Designing a nanobody against a DUF6291 domain-containing protein

The target was a DUF6291 domain-containing protein from Oscillospiraceae: MAEEHKKSFMLYFDNFPCVAALDAEQRGELLLLLYRYAMAADKAPTDPEEVLRQHPGLREETRMAYRFLAETIRRDTEKWKEKQRRYQEAAARRQGDGAISRQALEQAAPKDYSDIRKYLRDVSTAGRLPKSDP

The starting nanobody, numbered sequentially along its chain, was: QVQLQESGGGLVQAGGSLRLSCAASGSLSRFGLVGWYRQAPGKQRELVAVIKNKLGLEADSVKGRFTISRDNAKNTVYLQMDSLRPEDTAVYYCNAHSPSYDPEQYWGQGTQVTVSS

All structures and binding effects described here were predicted by computation, and none was measured.

The first design combined V50F+G56D+E58Y in the nanobody's CDR2. V50 had packed against target M64 and F68, G56 had made no consistent contact, and E58 had only grazed target M64. Predicted affinity fell sharply, and the model could not place the variant reliably. A bulky ring at position 50 may have crowded the interface, but the mutations could not be judged separately. The starting nanobody remained the running best.

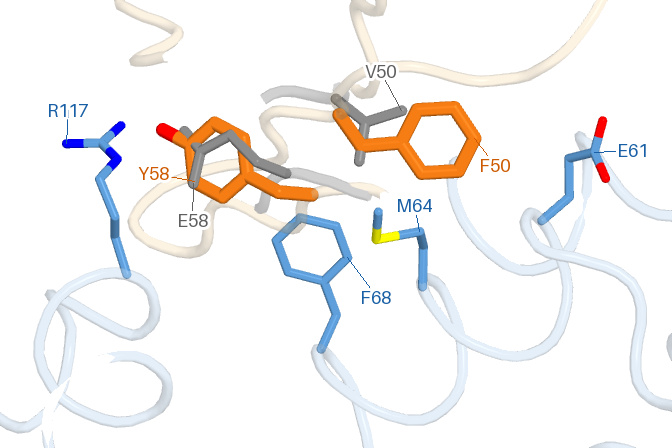
V50F and E58Y overlaid on the earlier pose near target E61, M64 and F68, with old side chains gray, new ones orange and target residues blue. Each close-up shows one of several predicted models, with close polar atoms joined by dashes; the description keeps to bonds found in a majority of the models.

The next design carried S98P in CDR3, where the serine had no lasting contact with the target. It scored about level with the running best and was not kept. The proline just brushed target P17, suggesting that this position tolerated a rigid residue but contributed little.

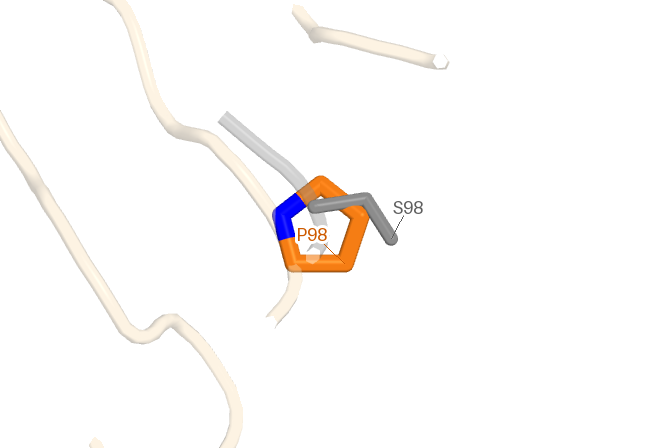
S98P, with no target residue close enough to be drawn.

L57F+E58Q+A59V altered a continuous stretch of CDR2. L57 had rested against target M64, R67 and F68, E58 had lain at the edge of target M64, and A59 had packed on target E60. This design was less likely to bind, by the model. F57 kept the leucine's partners, Q58 lightly touched target M64 and R67, and V59 packed on target E60 and M64. Nanobody D60 also lost its close approach to the like-charged target E60. These contacts did not explain the decline.

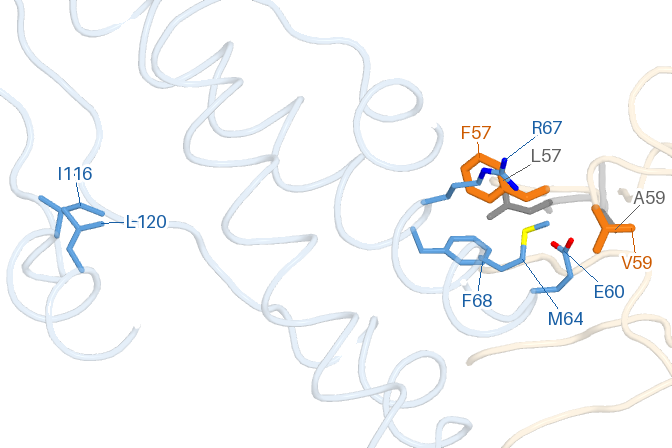
L57F and A59V beside target E60, M64, R67 and F68.

V50I added a single methylene group to the valine that lay against target M64 and F68. The mutation was expected to reduce affinity, and its binding pose was uncertain. Isoleucine shares valine's branched, hydrophobic character, so the likeliest inference was that the space was already filled. That reading also fitted the earlier design containing V50F.

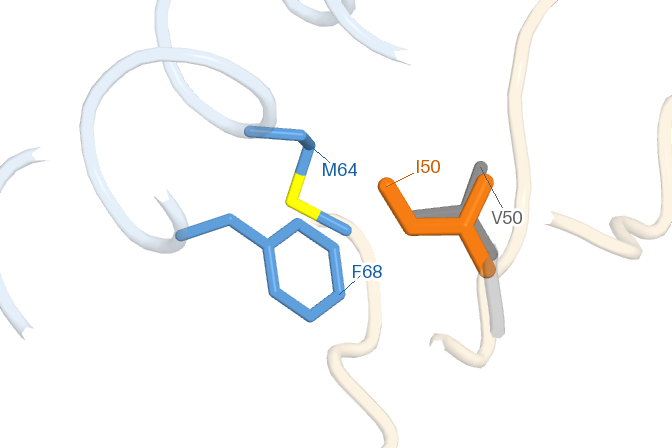
V50I next to target M64 and F68.

Another design joined K52I+G56F in CDR2 with P99A in CDR3. K52 had formed a salt bridge with target D14 and a hydrogen bond with N15, while packing on N15 and F68. G56 had no regular partner, and P99 had skimmed target F16 and P17. The design scored far below the running best and gave no dependable pose. Isoleucine cannot make the lysine's polar interactions, which offered one explanation, although the glycine had been replaced as well.

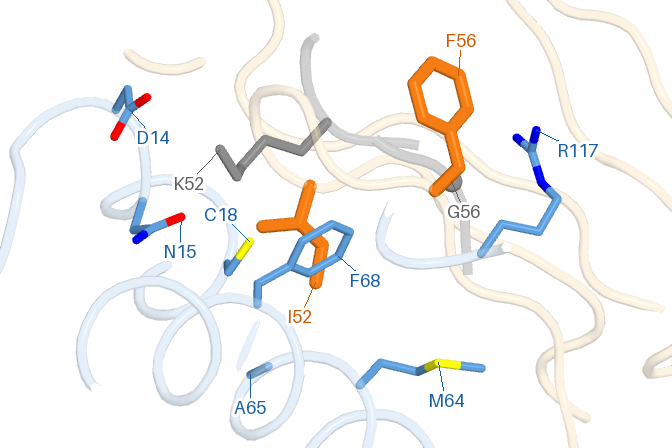
K52I and G56F overlaid on the earlier pose, with target D14, N15, C18, M64 and F68.

L57S put a small polar side chain in place of the CDR2 leucine that covered target M64, R67 and F68. Predicted affinity fell, and the model did not settle on a binding pose. Serine probably offered too little nonpolar surface to cover the methionine, the phenylalanine and the aliphatic part of the arginine.

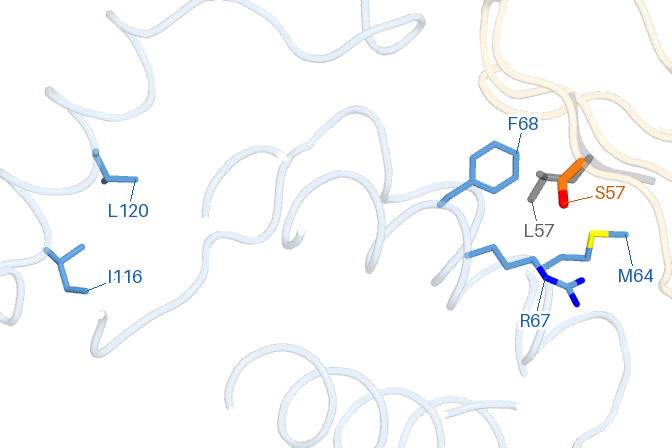
L57S near target M64, R67 and F68.

G56T changed only the CDR2 glycine, which had no steady contact with the target. By the model, this design was much less likely to bind, and its placement was unreliable. Lost contacts could not account for the effect. Glycine can adopt backbone angles that are unfavorable for other residues, so it may have shaped the loop, or occupied a spot with no room for a side chain. Either idea fitted the designs containing G56D and G56F.

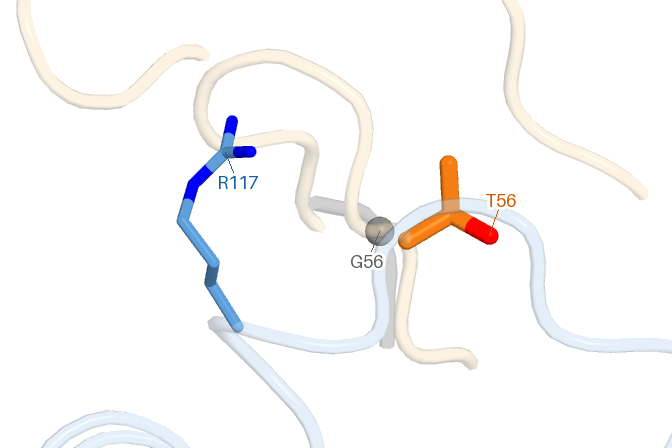
G56T with target R117.

In CDR1, L33S replaced a leucine that had packed against target P17, C18 and F68. The mutation was expected to reduce affinity greatly, and no trustworthy pose emerged. The leucine had spanned nonpolar residues from separate helical segments of the target, and a short hydroxyl side chain presumably left that surface poorly covered.

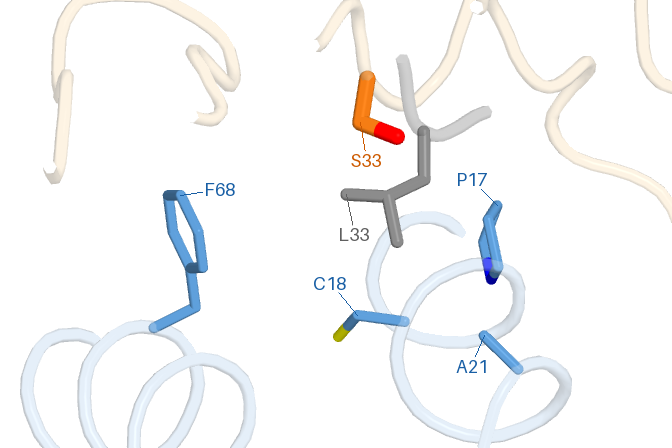
L33S facing target P17, C18, A21 and F68.

L57N exchanged the leucine lying on target M64, R67 and F68 for a polar residue of similar size. The design scored below the running best. Asparagine still packed on target R67 but lost M64 and F68. Together with the serine variant, this suggested that the site needed hydrophobic character and that size alone was not enough.

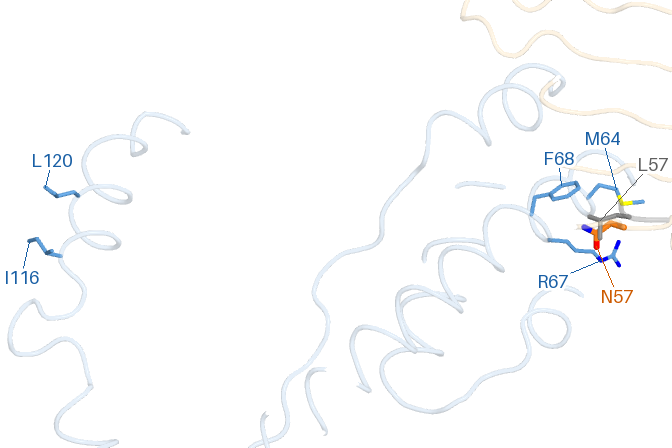
L57N alongside target M64, R67 and F68.

L57W placed the largest aromatic side chain at the same site, where leucine met target M64, R67 and F68. Predicted affinity dropped, and the pose could not be assigned with confidence. Since both polar replacements and the design containing phenylalanine had also fared worse, the site appeared to favor leucine's combination of moderate size, shape and nonpolar surface.

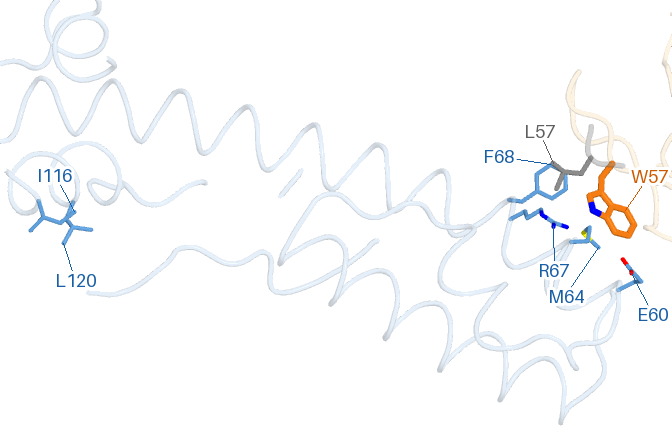
L57W among target E60, M64, R67 and F68.

K52Y+P99I+S100F changed CDR2 and CDR3 together. K52 had bonded to target D14 and N15 and leaned on F68. P99 had lightly touched target F16 and P17, and S100 had grazed F16. The design was far less likely to bind, by the model, which found no convincing pose. Tyrosine may have been too bulky to reproduce the lysine's polar contacts, but the CDR3 mutations could also have been responsible.

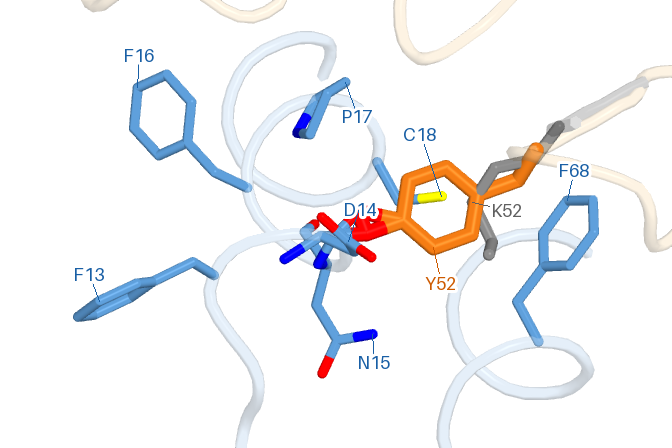
K52Y with target D14, N15, C18 and F68.

L55R introduced a positive charge in CDR2, where the leucine had packed on target F68. Predicted affinity rose, and this design became the running best. The arginine kept the contact with target F68 and also packed against E71. Its long aliphatic stem could plausibly stand in for leucine while its charged tip lay near the acidic glutamate, although no salt bridge was identified.

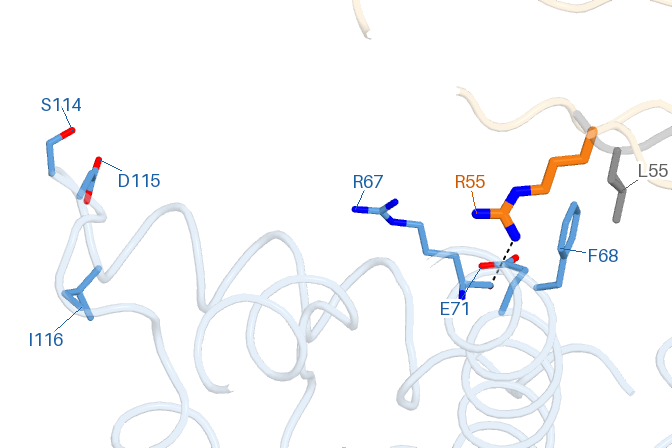
L55R beside target R67, F68 and E71.

On the L55R background, P99K replaced a CDR3 proline that only just reached target P17. The design scored above the running best, and the mutation was carried forward. The lysine made only glancing contact with target F16 and P17, too little to explain the gain. A change in loop shape or charge was possible. The earlier alanine and isoleucine replacements had come with other mutations, so they could not show whether removing proline was enough.

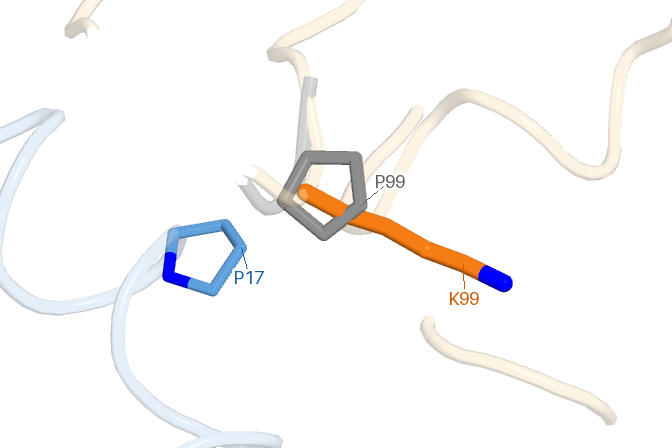
P99K near target P17.

K52H+K54G+Y101P was then added to the running best. In CDR2, K52 had a salt bridge to target D14, a hydrogen bond to N15 and packing against F68, while K54 had no consistent contact. In CDR3, Y101 had brushed target F16. The combination was expected to enhance affinity and became the new running best.

H52 gave up the salt bridge but hydrogen-bonded to the backbone of target D14 and to N15, and packed on C18 and F68. G54 remained out of steady contact, P101 still brushed target F16, and nanobody L33 no longer packed on target F68. A compact ring able to form hydrogen bonds may have suited this partly polar site better than isoleucine or tyrosine, though no single mutation could be given the credit.

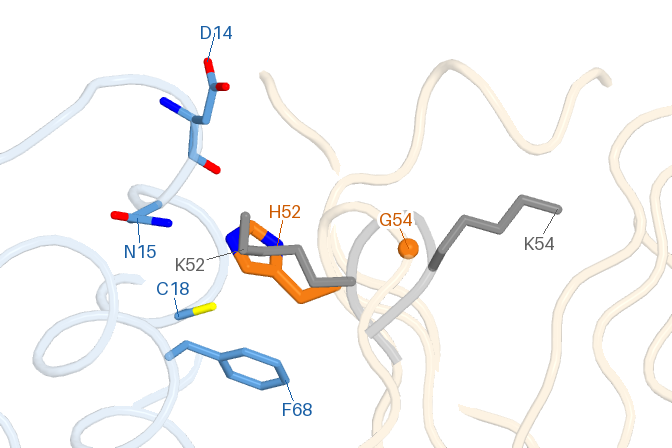
K52H and K54G with target D14, N15, C18 and F68.

A59G removed the CDR2 methyl group that had packed against target E60. Predicted affinity was essentially unchanged, and the running best was retained. The glycine barely reached target E60 and M64, and nanobody D60 lost its salt bridge with target R67. Neither the methyl group nor that ion pair therefore seemed decisive.

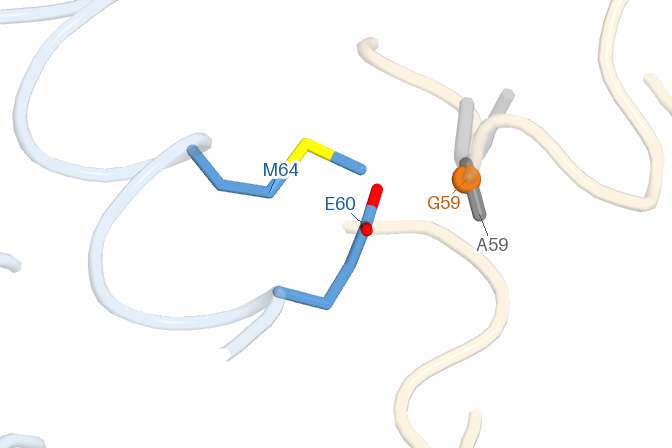
A59G next to target E60 and M64.

The best design overall carried K52H+K54G+L55R+P99K+Y101P. It scored far above the starting nanobody, and its interface was predicted with confidence.

Its sequence was: QVQLQESGGGLVQAGGSLRLSCAASGSLSRFGLVGWYRQAPGKQRELVAVIHNGRGLEADSVKGRFTISRDNAKNTVYLQMDSLRPEDTAVYYCNAHSKSPDPEQYWGQGTQVTVSS

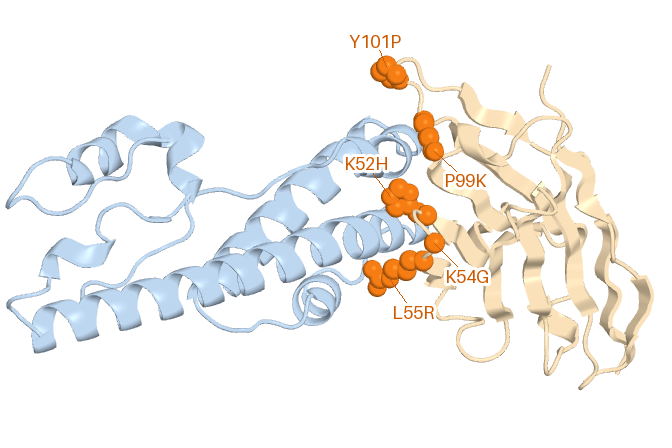
The final complex, with the target pale blue, the nanobody pale orange and side chains that differ from the start shown as orange spheres.

The predictions favored closely fitted aliphatic side chains over the target's nonpolar helical surface. These were L33 on target P17 and C18, V50 on target M64 and F68, and L57 on target M64, R67 and F68. Around this core, nanobody Y37 and L47 packed near target E61, while H97 and P103 rested on target A21 and on F16 and A20, respectively.

At the margins, the model favored side chains that combined packing with polar interactions. H52 hydrogen-bonded to target D14 and N15, and in the final complex R55 lay on target F68 and hydrogen-bonded to the backbone of R67. Lysine was preferred to proline at nanobody position 99 for reasons the contacts left open, and G54 and P101 were supported only in combination with H52. The changes to avoid, according to the predictions, were polar residues at nanobody positions 33 and 57, added bulk at 50 or 57, and replacement of G56, which appeared to matter even without steady contact with the target.